# Design review of a nanobody against phosphoserine phosphatase 1

Target, bacterial phosphoserine phosphatase 1: MLAPNVTIYFIRHGETDWNAAMRMQGQRDIPLNETGRAQAARNGRGLHESITNPDLYDYVASPLIRARETMEIVRGELGLPAAEYRTEPILKEIHFGEWEGFTWEELRAKAPEAIDARFDDPWNCTSPGGESYAMLSKRAEKWLISVKCDTVVVSHGGVSRCLRGLLLGLDHNEIPHLPVPQDQFLQINGNGLEWI

Starting nanobody, numbered sequentially rather than by an antibody scheme: QVQLQESGGGLVQAGGSLRLSCTTSGRTLDTYKMSWFRQAPGEEREFVGAIFWSDGYTYYADSVKGRFTISRDNAKNTFYLQMNSLKTEDTAVYYCAAKDPLSGSRGTVPDYWGQGTQVTVSS

The two are predicted to dock like this:
């Protein structure tokens, strides 16, 4: 699935206030908080220690502000011009539709049967106006197939889960529950996956 | 290093109940997927059910849905398989297993296995 001799560094954006409050962000455009900026800087320093020729990588981010801010901090840590990267809409987070802005507790009080169905089968269930993990996995696969050279990507938790599921052949019941640390980043190459 | 130890197996009449325990030691398992598998004589090992330690999400093979329940006790580093309405087809060696979702392990293959405990369901 990954092209031979290609390395991808996948970075989840740093924390936002909605992460801290356990609110579903989806495609809402919430900026990093102070903790998130520190996480992005830590990951940028870790990446600097991990690669020798950062100028030779392709740099791509989700267009959402939290991903763009993370990429700019990471590029600053690499000694690169902060804004010289591209964005790719296919890398946006899972769309939560009408559920965006709520916590799961608030939604369970409002629509208990819909939320129970979502927790029982997050792979196939969609929020109103949103996406399932199955749909997210299809667009994550399209992106992964398109990668032809060494790449640093900044994106989201849902995208990370789907890429790892594709690369490792993980069960659909497992993928939506995978942890996605914001203070580590993922190296992907022919040898496998490693968190740094 | 993670070590897993099953207990609670034995002989039970069809229609009865039995509770298996899996005690873990070594590393903290707060991000692990914990699973039960079983293997009948002459058969391949088959998945029974799993729990994600972090959020308590559980899922089960179709053959045991509604009869078996997995739960956890964080304070004791133990998770359980409650088996109700047992059938003779449930006779098998039951294994607990653990998978670190950050380890990069491929497929559904667990990283660690217990030694197994025999469950025999008599008619």
């Amino acid at each position: 699935m990954l092209a031979p001799n290609v390395t991808i560094y996948f970075i989840r954006h740093g924390e936002t206030d909605w992460n801290a409050a356990m609110r579903m962000q989806g495609q809402r455009d919430i900026p990093l908080n102070e903790t998130g900026r520190a996480q992005a800087a830590r990951n940028g320093r870790g990446l600097h220690e991990s690669i020798t020729n950062p100028d030779l990588y392709d740099y791509v981010a989700s267009p959402l502000i939290r991903a763009r801010e993370t990429m700019e901090i990471v590029r600053g840590e690499l000694g690169l011009p902060a804004a010289e990267y591209r964005t790719e809409p296919i890398l946006k987070e899972i769309h939560f539709g009408e559920w965006e802005g709520f916590t799961w507790e608030e939604l369970r009080a409002k629509a208990p049967e819909a939320i129970d169905a979502r927790f029982d089968d997050p792979w196939n269930c969609t929020s109103p106006g949103g996406e399932s993990y199955a749909m997210l996995s299809k667009r994550a696969e399209k992106w992964l197939i398109s990668v032809k050279c060494d790449t640093v990507v900044v994106s989201h938790g849902g995208v990370s889960r789907c890429l790892r599921g594709l690369l490792l052949g993980l069960d659909h019941n497992e993928i939506p529950h995978l942890p996605v640390p914001q203070d580590q980043f993922l190296q992907i190459n022919g040898n496998g996956l490693e968190w740094i | 290093q993670v070590q897993l130890q099953e207990s609670g197996g034995g002989l039970v009449q069809a229609g009865g109940s039995l509770r298996l325990s899996c005690t873990t030691s070594g590393r903290t398992l707060d991000t692990y997927k914990m699973s039960w598998f079983r293997q009948a004589p002459g058969e391949e090992r088959e998945f029974v059910g799993a729990i994600f330690w972090s959020d308590g999400y559980t899922y089960y093979a179709d053959s045991v849905k509604g009869r078996f329940t997995i739960s956890r006790d964080n304070a004791k580093n133990t998770f359980y398989l409650q088996m109700n309405s047992l059938k003779t087809e449930d006779t098998a060696v039951y294994y607990c297993a653990a998978k670190d979702p950050l380890s990069g392990s491929r497929g559904t293959v667990p990283d660690y296995w217990g030694q197994g405990t025999q469950v025999t369901v008599s008619s």

All structures and effects on binding described here were computed, not measured in a laboratory.

Variant 1. Tyr57Asn/Leu102Tyr changed two binder loops. In CDR2, Tyr57 had hydrogen-bonded to target Asn173 and rested against His177; in CDR3, Leu102 had lain against target Pro179, Pro181 and Trp195. With these substitutions, predicted association deteriorated sharply, and the starting design remained the parent. No reliable binding arrangement emerged. Tyrosine may have fitted the leucine's nonpolar site poorly, but its effect could not be separated from the change at 57.

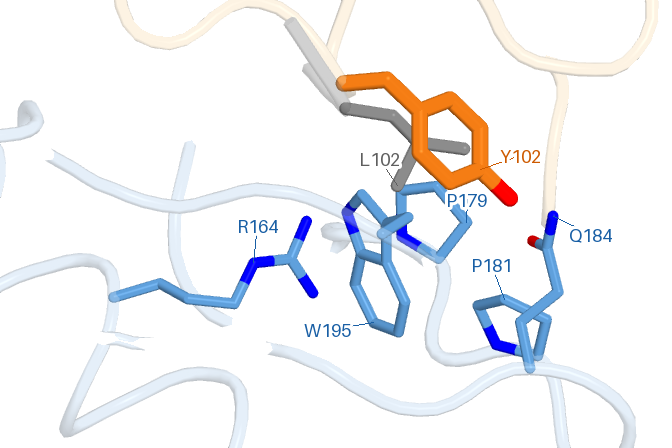
Leu102Tyr near target Pro179, Pro181 and Trp195, with the old side chain in gray, the new one in orange and target residues in blue. Each close-up shows one of several predicted models, with close polar atoms joined by dashes; the description keeps to bonds found in a majority of the models.

Variant 2. Gly104Thr/Val109Glu altered CDR3, where Gly104 had only grazed target Leu168 and Val109 had made no consistent contact. This variant was expected to bind more tightly and became the parent. Thr104 sat against Leu193, in a target strand, and hydrogen-bonded to its backbone, while Glu109 found no steady partner. Threonine offers both a hydroxyl and a methyl group, making it the likelier contributor, although it was not tested alone.

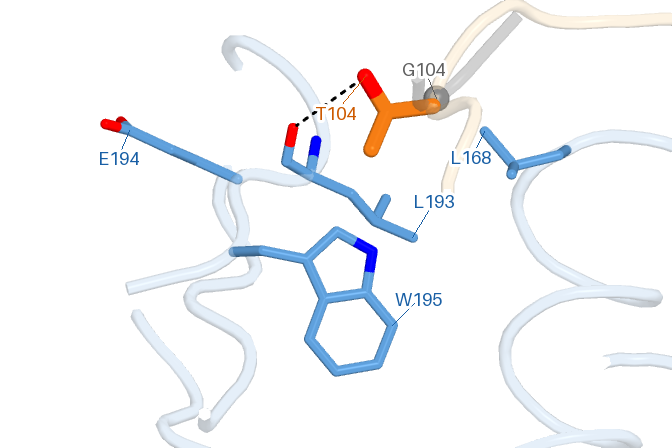
Gly104Thr with target Leu168, Leu193, Glu194 and Trp195.

Variant 3. Lys99Arg/Leu102Trp/Ser105Met enlarged three CDR3 side chains. Lys99 had formed a salt bridge with target Glu174, Leu102 had contacted target Pro181 and Trp195, and Ser105 had brushed target Leu168. The binder's hold was predicted to loosen greatly, so the parent was kept. Arg99 preserved the salt bridge, Trp102 kept the leucine's contacts and added target Pro179, and Met105 stayed marginal. These contacts did not explain the loss.

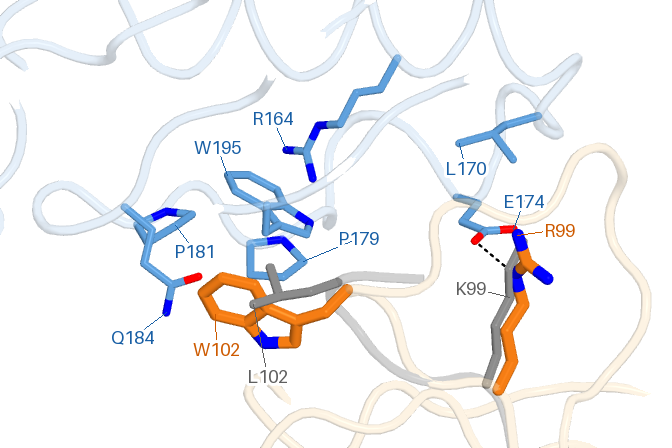
Leu102Trp and Lys99Arg with target Glu174, Pro179, Pro181 and Trp195.

Variant 4. Ser105Arg/Thr108Asn replaced the CDR3 serine that skimmed target Leu168 and a threonine that leaned on target Asp171. The prediction marked this as probably a better binder, and both substitutions were carried forward. Arg105 remained peripheral. Asn108 hydrogen-bonded to the backbone of target Gly169 and Asp171 and to the Asp171 side chain, while nestling against Leu170 and Asp171. An amide can both donate and accept hydrogen bonds, which plausibly suited this target loop, though Arg105 may also have helped.

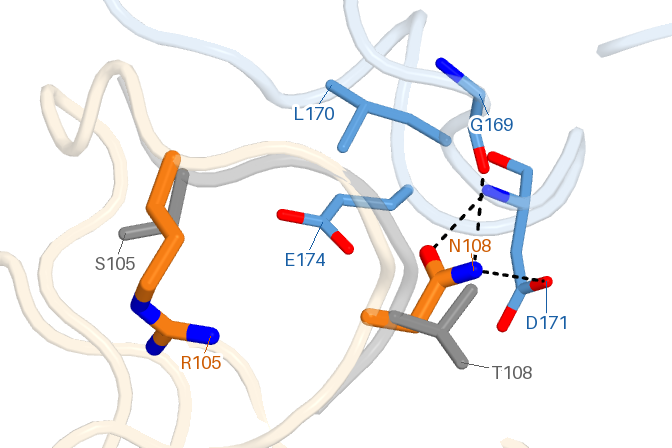
Thr108Asn and Ser105Arg with target Gly169, Leu170, Asp171 and Glu174.

Variant 5. Tyr57Ile/Thr104Arg removed the CDR2 ring beside target His177 and the CDR3 hydroxyl bonded to the backbone of target Leu193. With this pair, modelled association worsened markedly, and the parent stood. Ile57 touched target Phe119 and His177. Arg104 still lay against target Leu193 and gained a salt bridge to Glu194, but the backbone hydrogen bond was gone. The new charge pair may have been a poor exchange for that bond.

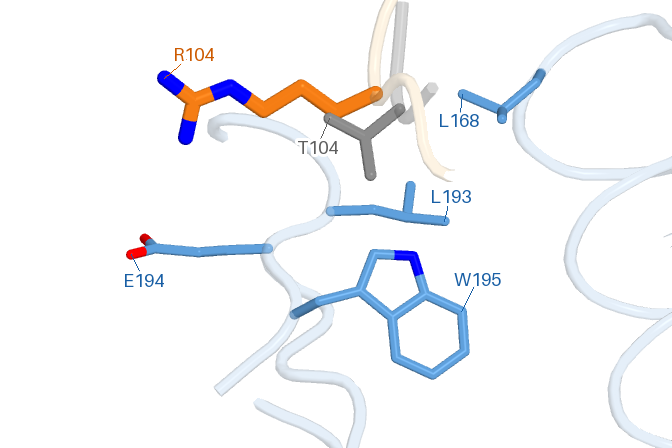
Thr104Arg with target Leu168, Leu193, Glu194 and Trp195.

Variant 6. Thr104Arg/Asn108Arg exchanged two CDR3 residues that bonded to target backbone, Thr104 at Leu193 and Asn108 at Gly169 and Asp171. The variant was expected to bind far more weakly than the parent and was dropped. It could not be placed on the target with confidence. Long arginine side chains probably could not reproduce the close-range hydrogen bonds of the shorter polar residues.

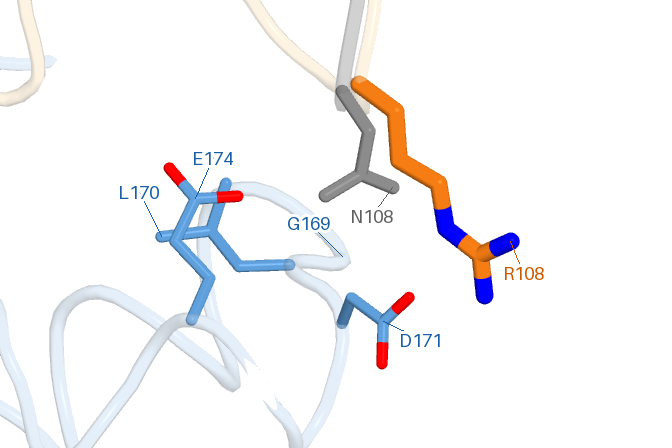
Asn108Arg with target Gly169, Leu170, Asp171 and Glu174.

Variant 7. Phe52Val/Tyr59Met took two aromatic rings out of CDR2. Phe52 had covered target Glu174 and His177, and Tyr59 had rested on target Asn173. With both substitutions present, the computed hold loosened, and the parent was retained. Val52 reached only His177, while Met59 contacted Glu174 instead of Asn173. Flat rings may have covered this stretch of the target better than the aliphatic replacements did.

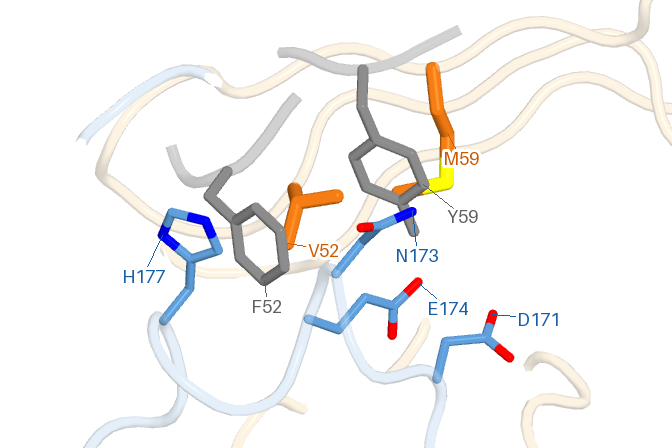
Phe52Val and Tyr59Met with target Asp171, Asn173, Glu174 and His177.

Variant 8. Tyr59Asn/Gly107Trp changed the CDR2 tyrosine on target Asn173 and a CDR3 glycine that shared a main-chain hydrogen bond with target Leu168. The result was a much worse predicted binder and was set aside. Asn59 hydrogen-bonded to target Asp171, and Trp107 lay against Leu170 and Asp171 without the glycine's bond. Binder Lys33 and Tyr57 gained packing contacts, but Lys99 lost its salt bridge to target Glu174 and Asn108 lost its grip on target Gly169 and Leu170. The bulky indole likely displaced neighbouring parts of CDR3.

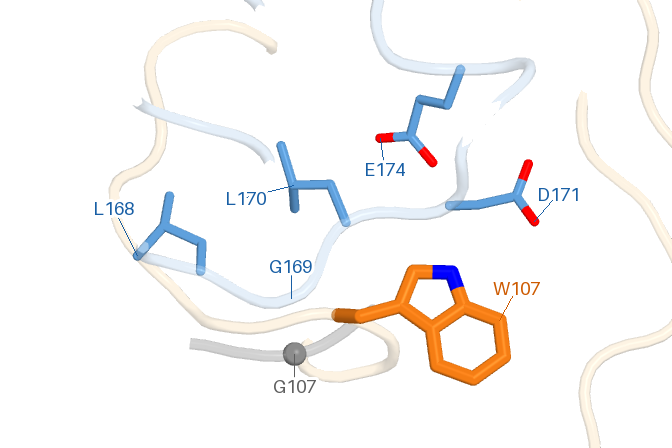
Gly107Trp with target Leu168, Gly169, Leu170, Asp171 and Glu174.

Variant 9. Ser54Leu/Tyr57Gln/Pro101Ala spanned CDR2 and CDR3. Ser54 had lacked a steady partner, Tyr57 had touched target His177, and Pro101 had met target Pro179 while its backbone bonded to target Arg164. With these substitutions, predicted association improved, and the variant became the parent. Gln57 contacted target Phe119 as well as His177, Ala101 kept the proline's interactions, and Leu54 made no lasting contact. Elsewhere, binder Lys33 gained packing against target Glu174, while binder Asp55 lost a hydrogen bond to His177. A small resettling of the loops may have helped, but the contacts singled out no one substitution.

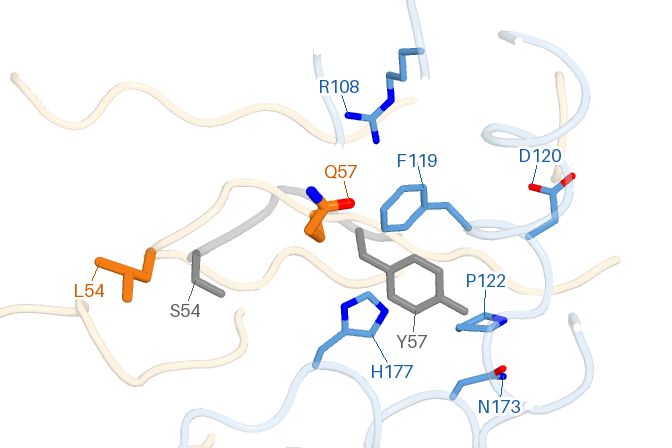
Tyr57Gln and Ser54Leu with target Phe119, Asp120, Asn173 and His177.

Variant 10. Gln57Trp/Lys99Arg/Ala101Pro replaced the glutamine on target Phe119 and His177, the lysine paired with target Glu174, and the alanine at target Arg164 and Pro179. Weaker binding was expected than for the parent, which stayed in place. Trp57 and Pro101 kept the same partners, and binder Tyr59 gained a hydrogen bond to Glu174. Arg99, however, lost the salt bridge and merely grazed target Leu170. That loss may have mattered, although variant 3 had fared badly with its Arg99 bridge intact.

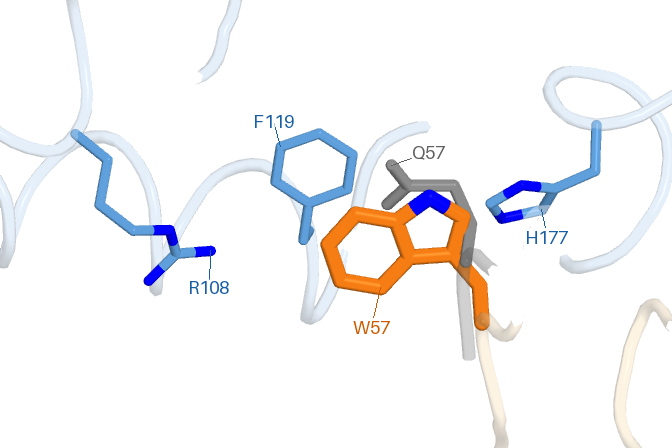
Gln57Trp with target Arg108, Phe119 and His177.

Variant 11. Lys33Gln/Thr104Arg/Arg106Ser altered three polar contacts. Lys33 in CDR1 had formed a salt bridge with target Glu174, Thr104 had bonded to the backbone of target Leu193, and Arg106 in CDR3 had bonded to the backbone of target Leu167 while lying along Leu168. The hold was predicted to loosen severely, and the parent was kept. No dependable complex was obtained. Removing a charge pair and two side chains that bound target backbone was a plausible cause, with each share unknown.

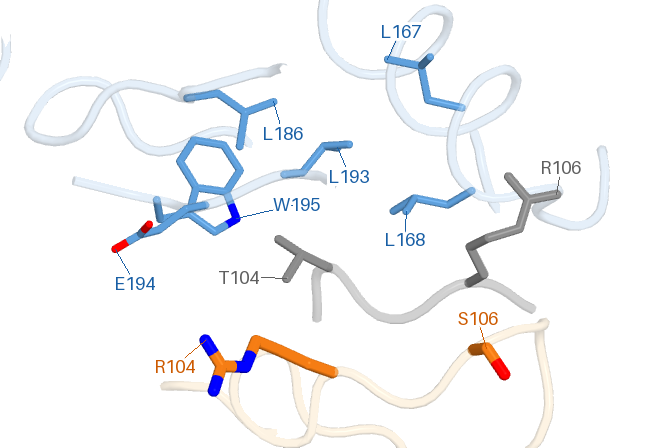
Thr104Arg and Arg106Ser, overlaid on the parent's pose, with target Leu167, Leu168, Leu193 and Glu194.

Variant 12. Met34Tyr/Lys99Arg changed a CDR1 methionine with no regular target contact and the CDR3 lysine bridged to target Glu174. The computation pointed to a far poorer binder, so neither substitution was adopted. Tyr34 made no steady contact, and Arg99 again gave up the bridge. Binder Tyr32 picked up target Glu174 and Pro179, but Leu102 lost Pro179, and Thr104 and Asn108 lost their bonds to target Leu193 and Gly169, respectively. Position 34 usually points into a nanobody's core, so a larger ring there may have shifted the loops.

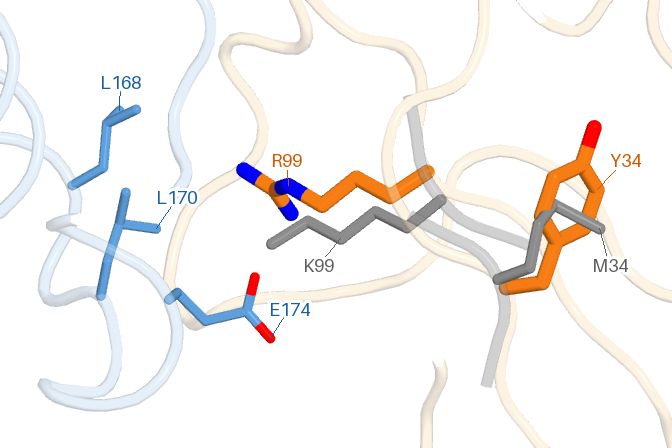
Lys99Arg and Met34Tyr with target Leu168, Leu170 and Glu174.

Variant 13. Phe52Tyr/Arg105Gly added a hydroxyl to the CDR2 ring over target Glu174 and His177 and removed a CDR3 side chain at the fringe of target Leu168. With this pair, modelled association fell steeply, and the parent was unchanged. Tyr52 kept His177 and hydrogen-bonded to Glu174, while Gly105 stayed marginal. Binder Lys99 lost its salt bridge, Gln57 lost target His177, and Tyr59 lost target Asn173. The hydroxyl may have competed with Lys99 for Glu174, or glycine may have made CDR3 too flexible.

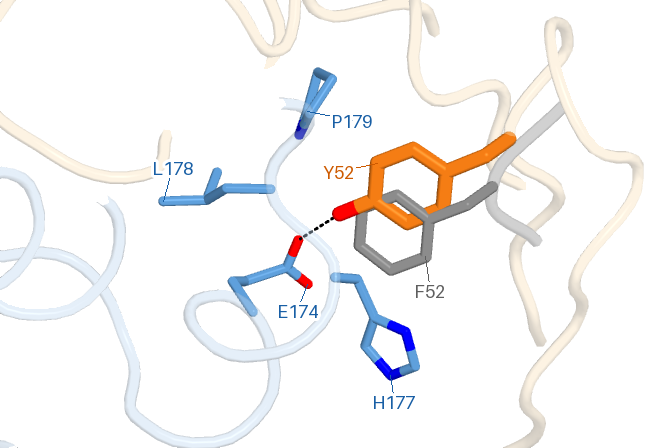
Phe52Tyr with target Glu174, His177, Leu178 and Pro179.

Variant 14. Tyr59Ser/Ala101Val/Arg105Tyr replaced the ring on target Asn173, the alanine at target Arg164 and Pro179, and the arginine that brushed target Leu168. The variant was expected to bind much more weakly than the parent and was not taken forward. Its placement was too uncertain to assign contacts. Lost ring packing at 59 and crowding by a branched valine at 101 were possible explanations only.

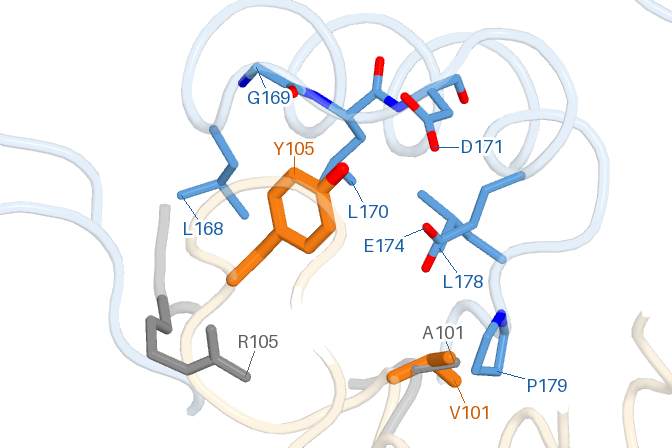
Ala101Val and Arg105Tyr, overlaid on the parent's pose, with target Leu168, Leu170, Leu178 and Pro179.

Variant 15. Lys33Asn/Phe52Gln/Leu102Ile touched all three CDRs. Lys33 had paired with target Glu174, Phe52 had covered Glu174 and His177, and Leu102 had sat against target Pro179, Pro181 and Trp195, with a backbone hydrogen bond to the tryptophan. With these present, the predicted hold loosened greatly, and the parent stood. No trustworthy binding geometry resulted. The combined loss of a charge, a ring and the leucine's shape probably removed too much of the fit.

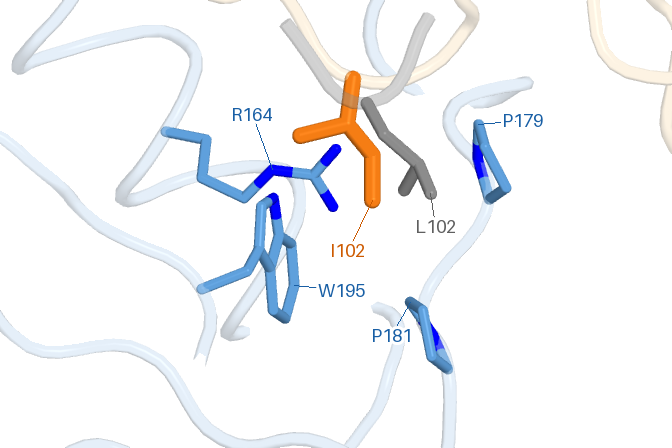
Leu102Ile, overlaid on the parent's pose, with target Arg164, Pro179, Pro181 and Trp195.

The best design overall was variant 9, which carried Ser54Leu/Tyr57Gln/Pro101Ala/Gly104Thr/Ser105Arg/Thr108Asn/Val109Glu. It was predicted to bind far better than the starting nanobody, with a confidently modelled interface.

Final sequence: QVQLQESGGGLVQAGGSLRLSCTTSGRTLDTYKMSWFRQAPGEEREFVGAIFWLDGQTYYADSVKGRFTISRDNAKNTFYLQMNSLKTEDTAVYYCAAKDALSTRRGNEPDYWGQGTQVTVSS

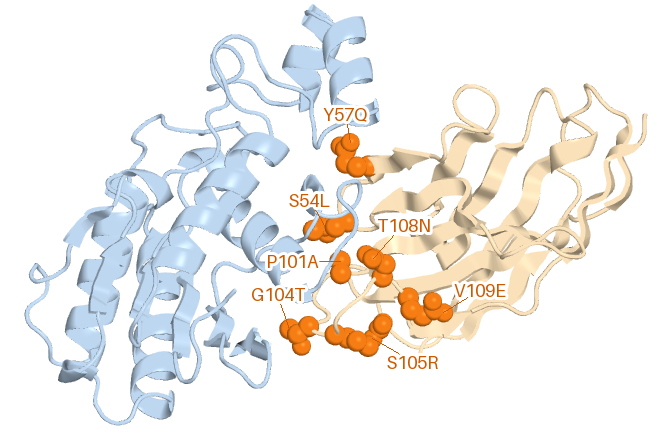
The whole final complex, with the target in pale blue, the binder in pale orange and side chains that differ from the start as orange spheres.

The predictions favored a binder whose CDR3 hydrogen-bonded to the target's backbone: Thr104 to Leu193, Arg106 to Leu167, Gly107 to Leu168, and Asn108 to Gly169 and Asp171. Short polar side chains suited 104 and 108, and glycine suited 107. Beside these, binder Ala101 and Leu102 supplied compact nonpolar cover for the target patch of Pro179, Pro181 and Trp195. Around target Glu174, the preferred arrangement was two lysines, at binder positions 33 and 99, with phenylalanine at 52. Binder Gln57 on target Phe119 and His177, and Tyr59 on target Asn173, completed the interface.

The predictions disfavored every variant with arginine at 99, 104 or 108, a large aromatic at 34, 102 or 107, or a replacement for Lys33, Phe52 or Tyr59. Because substitutions always came in combination, these were cautions rather than isolated effects. Added bulk or a new contact generally failed to improve predicted binding when the backbone hydrogen bonds or the salt bridges to target Glu174 were lost along the way.